# Side-chain swaps in a minibinder against SecB

The site on the Bacillaceae preprotein translocase subunit SecB posed a mixed chemical problem. Much of it lay in loops, where nonpolar side chains alternated with exposed backbone groups and charged residues sat nearby. A binder had to cover greasy surface without stranding polar groups away from water.

Target sequence: MRCSKMVQGIMSFEGFQIDNMSYEKSSGNMNHDYTKLSPEFFIKLAEKENDSSKFNIIMGVRIIDEDGDNSLPFNAEVVVRGFYTLKVEDAEQHEIDDISTFKLVNGCAILFPYVRSALTDITSKSRHNPLILPTINFTRFIENRELDSMILDSSYYEDFNKDYN

Starting minibinder, 83 residues: SNELSPEQRAVAREVYPKYLKLVEERRKEKGLPSIAEVDPEEEGILSYEQFEKFALRVFKKNDLLPNDADGLLFQVEILVQLQ

This is the structural model for those sequences.
Amino acid sequence: MRCSKMVQGIMSFEGFQIDNMSYEKSSGNMNHDYTKLSPEFFIKLAEKENDSSKFNIIMGVRIIDEDGDNSLPFNAEVVVRGFYTLKVEDAEQHEIDDISTFKLVNGCAILFPYVRSALTDITSKSRHNPLILPTINFTRFIENRELDSMILDSSYYEDFNKDYN
Amino acid sequence: SNELSPEQRAVAREVYPKYLKLVEERRKEKGLPSIAEVDPEEEGILSYEQFEKFALRVFKKNDLLPNDADGLLFQVEILVQLQ
Repeated sequence: MRCSKMVQGIMSFEGFQIDNMSYEKSSGNMNHDYTKLSPEFFIKLAEKENDSSKFNIIMGVRIIDEDGDNSLPFNAEVVVRGFYTLKVEDAEQHEIDDISTFKLVNGCAILFPYVRSALTDITSKSRHNPLILPTINFTRFIENRELDSMILDSSYYEDFNKDYN
Repeated sequence: SNELSPEQRAVAREVYPKYLKLVEERRKEKGLPSIAEVDPEEEGILSYEQFEKFALRVFKKNDLLPNDADGLLFQVEILVQLQ
């Protein structure tokens, strides 16, 4: 998904990295107690120390049978990290009052298709139909969560070309 | 707590019919009999009471605000695909 033209002028998407991608077929007999499923979808924001214009969005999905009940055909996890630069001068010119929410809403909208694709790819190898993450309105989704619960300290931040250049 | 708050329960009541609709649509897509033609328990289709247990785990695991129906529905759509 491309950002709107206005967002492109204020925020730059530098790239992404897969922090974790795992798949494990479940063993034994399956049971049907879906009340013990606990799918997890999480979003985190980590800013560079002393430079909040550079930030990561870390987005992940876990479909894990933590209780060991074999209620799932497989266990799967995908975690993707997006790398962004915010042009602070342009954000101030557009009078953006809640910069953290702006980063999250627009950054997640950019990153989510990569998470969806990765999950579909790794679940396509199972005897189960591949999973396709549902659509999300990130404006509403972010509004319905505590902002502080999504903010990580700067120790979680990574520079985009850290290991390559 | 081991129970939904009143606000969370209201969300569960709102979303449960949507869960059933998604299950019906998925079953039609697969050529399976409709919910009305089967024993839901034998097919792994959640009763409302069971759905509340699922919702409780979703609210806790995902740190959803108590009124977050969209957040619950997102997880329900994943659940239906796993069924």

All structures and binding effects described here came from computational prediction, not from experiment. Each variant was built on the incumbent, the best design at that point, and compared with it.

## Glutamine 81 to phenylalanine and leucine 82 to threonine

Swapping glutamine 81 to phenylalanine and leucine 82 to threonine, in the binder's third helix, was predicted to impair binding severely. Gln81 had hydrogen-bonded to the backbone of target Ile132, which phenylalanine only grazed. Leu82 had nestled against target Ile63, Leu72, Phe74 and Leu131, whereas the smaller threonine reached only Leu131. The binder also shifted position, and the pair was discarded.

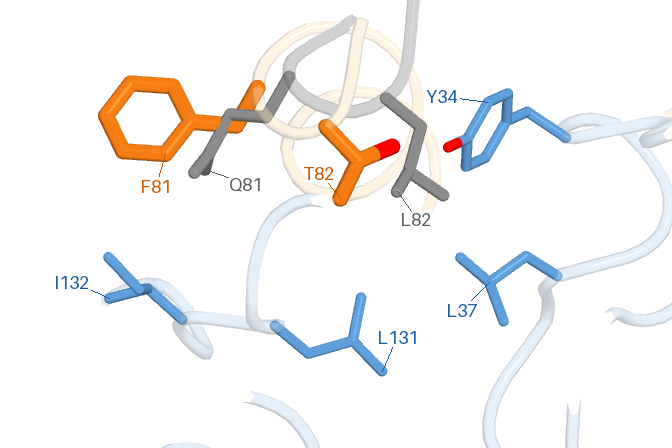
Glutamine 81 to phenylalanine and leucine 82 to threonine (old side chains gray, new orange) near target Tyr34, Leu37, Leu131 and Ile132 (blue), with the old binder overlaid on the new pose. Only one of the repeated predictions is pictured each time, with dashes for its possible hydrogen bonds; some don't hold up in repeat predictions, and the text doesn't count them.

## Glutamate 37 to asparagine and lysine 61 to arginine

Changing glutamate 37 to asparagine and lysine 61 to arginine left predicted binding about the same. Binder loop position 37 made no lasting target contact in either form. In the second helix, Arg61 kept lysine's salt bridge to target Glu66, added one to Glu40 and hydrogen-bonded to the Ser38 backbone. Competition from water may have offset these gains, and the incumbent stayed.

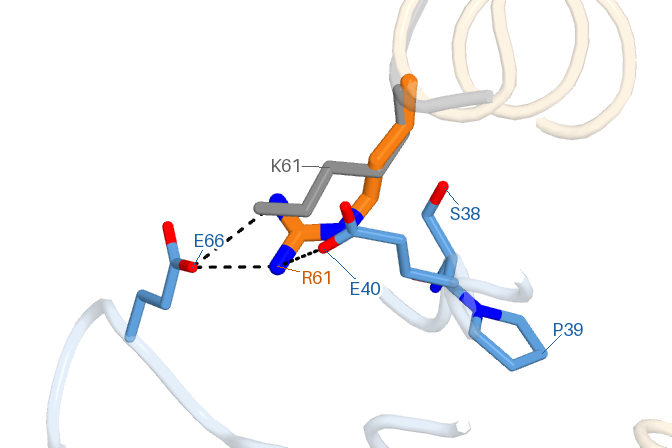
Lysine 61 to arginine beside target Ser38, Pro39, Glu40 and Glu66.

## Glutamine 81 to leucine and leucine 82 to histidine

The variant combining glutamine 81 to leucine and leucine 82 to histidine was far less likely to bind, by the model, and was dropped. Leu81 could not supply the hydrogen bond to target Ile132. His82 lay against target Tyr34, Leu37 and Leu131 but missed Ile63, Leu72 and Phe74, suggesting that a polar ring suited that nonpolar cluster poorly.

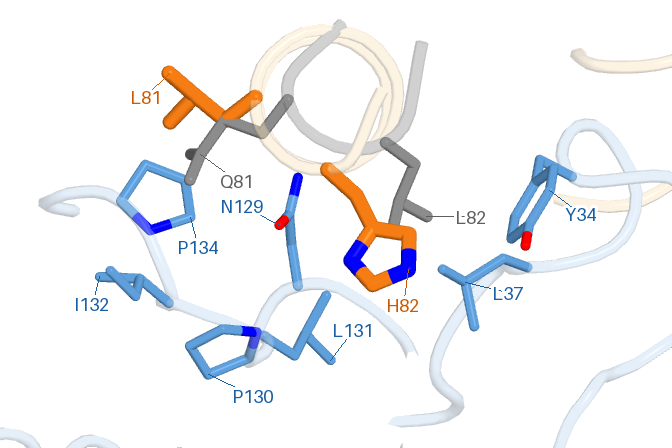
Glutamine 81 to leucine and leucine 82 to histidine near target Tyr34, Leu37, Leu131 and Ile132, with the old binder overlaid on the new pose.

## Lysine 30 to arginine

The first-helix swap of lysine 30 to arginine was predicted to be harmless, but offered no advantage and was not kept. Lysine had merely brushed target Asn129, and arginine found no stable partner, so little appeared to be at stake.

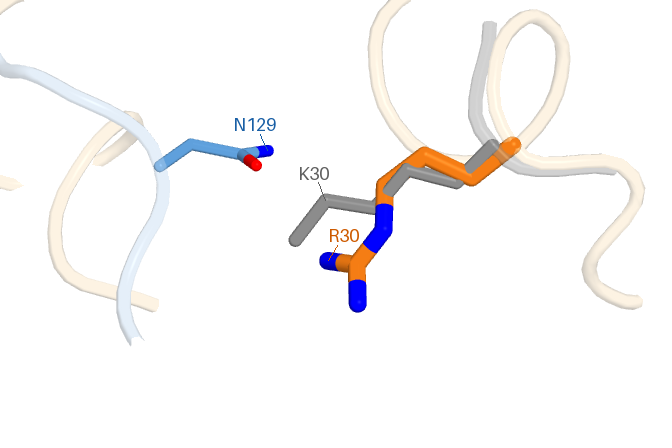
Lysine 30 to arginine near target Asn129.

## Alanine 69 to isoleucine

Changing alanine 69 to isoleucine made little difference to modelled binding, and the incumbent remained. Although this position belonged to the third helix, neither side chain engaged the target, so the added bulk apparently had nothing there to cover.

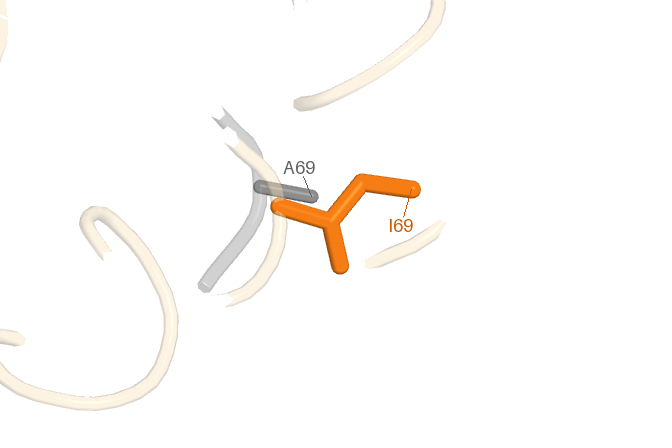
Alanine 69 to isoleucine, with no target residue near enough to draw.

## Glutamine 81 to valine

On its own, glutamine 81 to valine was predicted to weaken binding. Valine preserved the packing against target Leu131 but lost the hydrogen bond to the Ile132 backbone. That bond had now disappeared with each of three nonpolar replacements, which suggested that glutamine's amide mattered. Gln81 was retained.

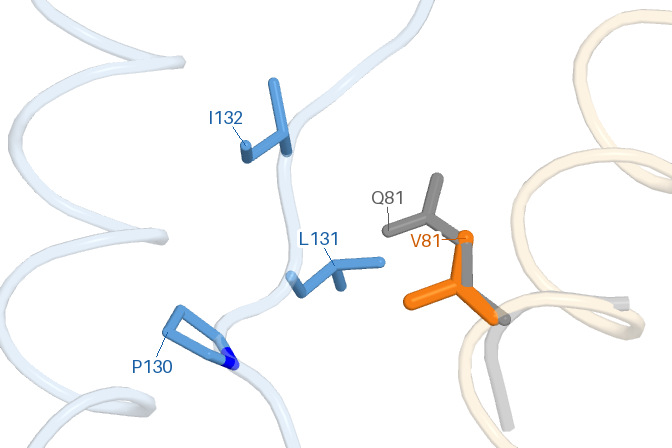
Glutamine 81 to valine beside target Pro130, Leu131 and Ile132.

## Leucine 82 to phenylalanine and glutamine 83 to arginine

Together, leucine 82 to phenylalanine and glutamine 83 to arginine were predicted to diminish binding. The binder moved, and its Phe82 met target Tyr34, Leu37, His128 and Leu131 while losing Ile63, Leu72 and Phe74. Terminal Arg83 gave up glutamine's contact with target Tyr34. The ring may have been too bulky for leucine's place, but either swap could have been responsible, and neither was kept.

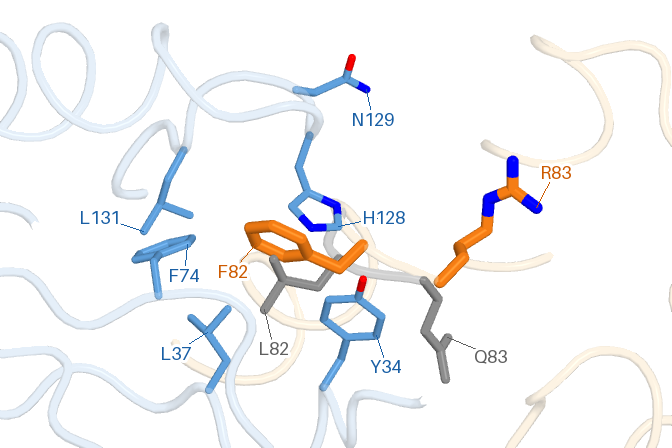
Leucine 82 to phenylalanine and glutamine 83 to arginine near target Tyr34, Leu37, Phe74, His128 and Leu131, with the old binder overlaid on the new pose.

## Lysine 21 to glutamate and glutamine 75 to phenylalanine

Pairing lysine 21 to glutamate with glutamine 75 to phenylalanine was predicted to strengthen binding, and this variant became the incumbent. First-helix position 21 had no lasting target contact before or after. In the third helix, Gln75 had rested on target Pro39, while Phe75 covered both Pro39 and Phe41. Binder Phe54 and Val58 also gained contact with Pro39. Aromatic rings pack well against proline and one another, which offered a plausible explanation, although neither swap was tested alone.

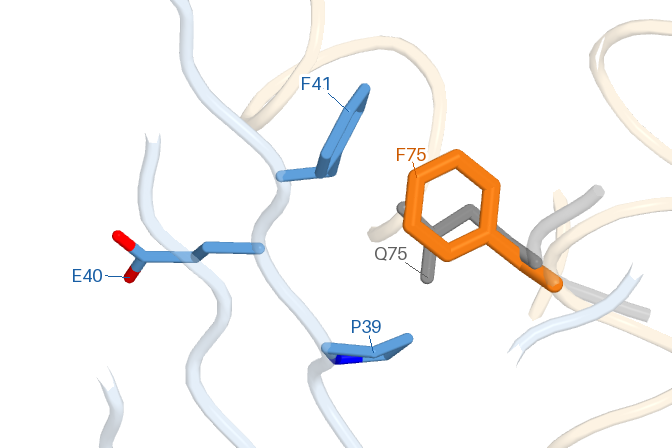
Glutamine 75 to phenylalanine beside target Pro39, Glu40 and Phe41.

## Lysine 18 to isoleucine

Lysine 18 to isoleucine, in the first helix, was predicted to improve binding and was carried forward. Neither residue engaged the target. Elsewhere, binder Leu65 traded target Phe141 for Asn144, and binder Asn62 replaced Leu64 in a backbone hydrogen bond to target Arg145. The contacts did not clearly explain the gain, which may have arisen within the binder's own fold.

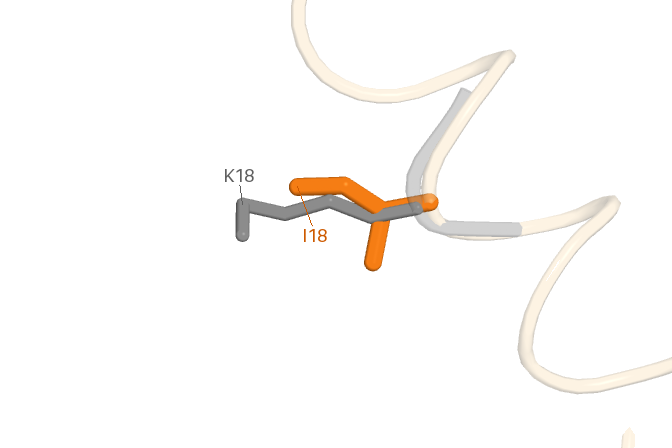
Lysine 18 to isoleucine, with no target residue near enough to draw.

## Arginine 26 to isoleucine and phenylalanine 75 to histidine

The combination of arginine 26 to isoleucine and phenylalanine 75 to histidine was predicted to be harmful and was set aside. First-helix position 26 lost only a glancing contact with target Asn129. His75 still met target Pro39 and Phe41, but no longer Glu40. Its more polar ring may have suited this patch less well, though the two effects were not separated.

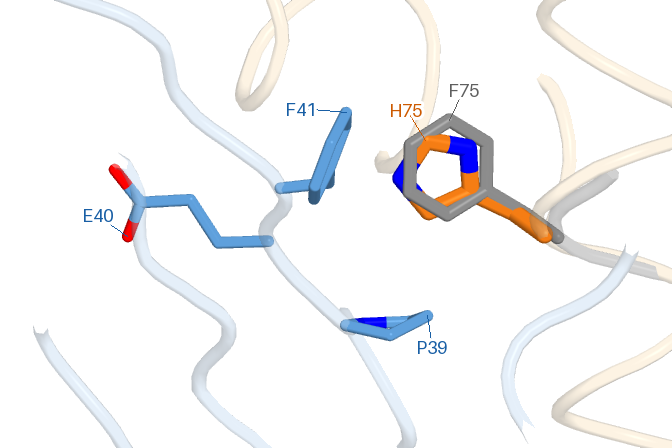
Phenylalanine 75 to histidine beside target Pro39, Glu40 and Phe41.

## Valine 58 to methionine and leucine 79 to aspartate

By the model, valine 58 to methionine with leucine 79 to aspartate made binding less likely, so the incumbent stood. Second-helix Met58 kept valine's contact with target Pro39 and added Ser38. Third-helix Asp79 scarcely reached target Leu37, against which leucine had packed. Placing a charge beside that nonpolar residue was a plausible cost.

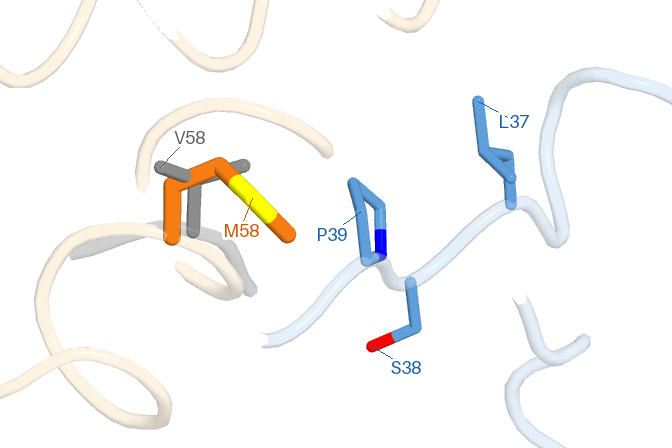
Valine 58 to methionine beside target Leu37, Ser38 and Pro39.

## Leucine 79 to glutamine

The single swap of leucine 79 to glutamine was predicted to impair binding and was rejected. Glutamine still touched target Leu37, but binder Phe54 lost that residue and binder Val58 lost target Pro39. Even an uncharged polar group therefore seemed to unsettle the nonpolar packing.

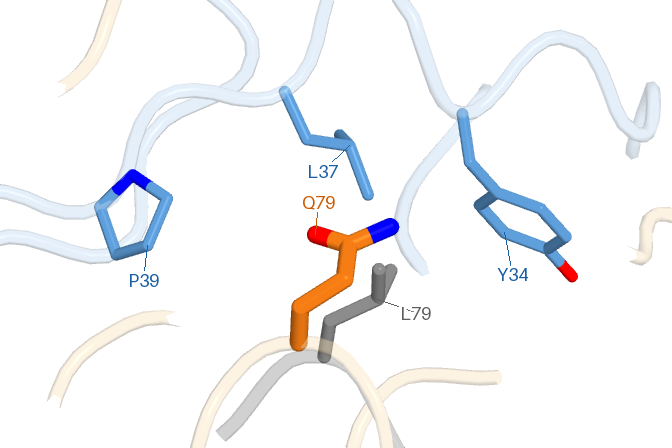
Leucine 79 to glutamine near target Tyr34, Leu37 and Pro39.

## Arginine 57 to aspartate

Changing arginine 57 to aspartate, in the second helix, was predicted to be roughly neutral and was not adopted. Arginine had hydrogen-bonded to the backbone of target Thr35 and Leu37. Aspartate bonded to target Ser38 instead, despite the like charge of nearby Glu66, and binder Lys61 also gained bonds to Ser38. One polar network apparently substituted for another.

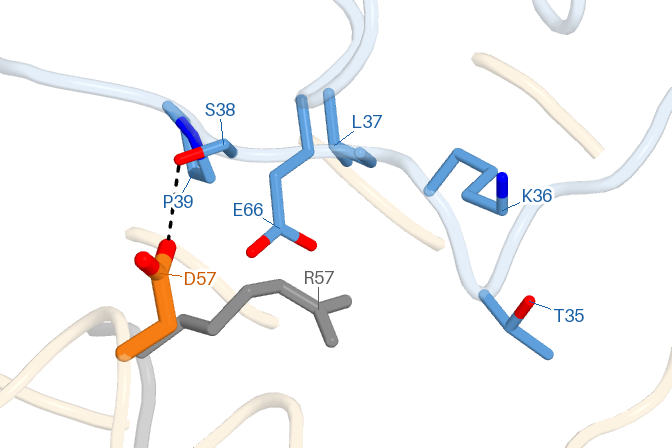
Arginine 57 to aspartate near target Thr35, Leu37, Ser38 and Glu66.

## Phenylalanine 54 to isoleucine

Phenylalanine 54 to isoleucine, also in the second helix, was predicted to weaken binding. The ring had spanned target Leu37 and Pro39, whereas isoleucine lay against Tyr34 and Thr35, and binder Val58 lost Pro39 too. Nonpolar character seemed insufficient without the ring's reach and shape, and Phe54 stayed.

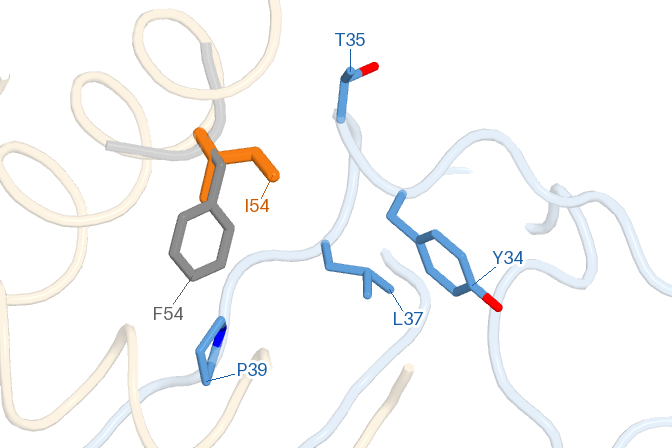
Phenylalanine 54 to isoleucine near target Tyr34, Thr35, Leu37 and Pro39.

## Proline 66 to leucine and phenylalanine 75 to leucine

Swapping proline 66 to leucine and phenylalanine 75 to leucine was predicted to diminish binding, leaving the incumbent in place. In a binder loop, Leu66 reached target Phe141, which proline had not. Leu75 kept target Pro39 but lost Glu40 and Phe41. Reduced coverage, a loop loosened by losing proline, or both could have accounted for the decline.

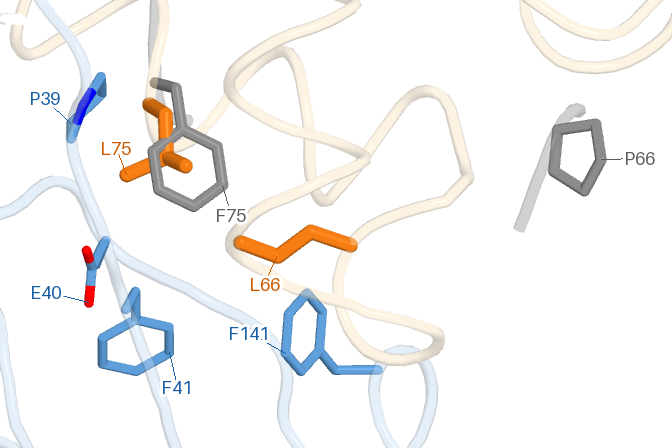
Proline 66 to leucine and phenylalanine 75 to leucine near target Pro39, Glu40, Phe41 and Phe141.

## The resulting design

The best design carried lysine 18 to isoleucine, lysine 21 to glutamate and glutamine 75 to phenylalanine. By the model, it was far more likely to bind than the start, and its interface was predicted with confidence.

Final sequence: SNELSPEQRAVAREVYPIYLELVEERRKEKGLPSIAEVDPEEEGILSYEQFEKFALRVFKKNDLLPNDADGLLFFVEILVQLQ

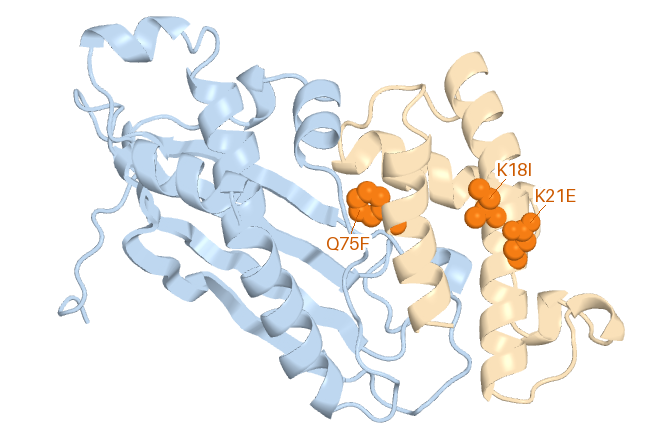
The final complex, with the target pale blue, the binder pale orange and side chains that differ from the start as orange spheres.

The predictions favored nonpolar coverage of target Leu37, Pro39 and Phe41, with phenylalanine at binder position 54, leucine at 79 and probably phenylalanine at 75. They also favored binder Gln81 for its bond to the target Ile132 backbone, and probably Leu82 against target Phe74 and Leu131. The evidence for positions 75 and 82 came only from paired swaps. Binder Ile18 was favored without direct contact, while the role of Glu21 remained unresolved.

The binder's Asn62 backbone bonds, its Asp70 salt bridge to target Arg140 and its Phe74 packing also formed part of the modelled interface, but went untested. Positions 57 and 61 tolerated the other charged residues tried. The predictions argued against polar residues at 79, nonpolar ones at 81, isoleucine at 54 and, more tentatively, smaller or more polar residues at 75 and polar or bulkier ones at 82.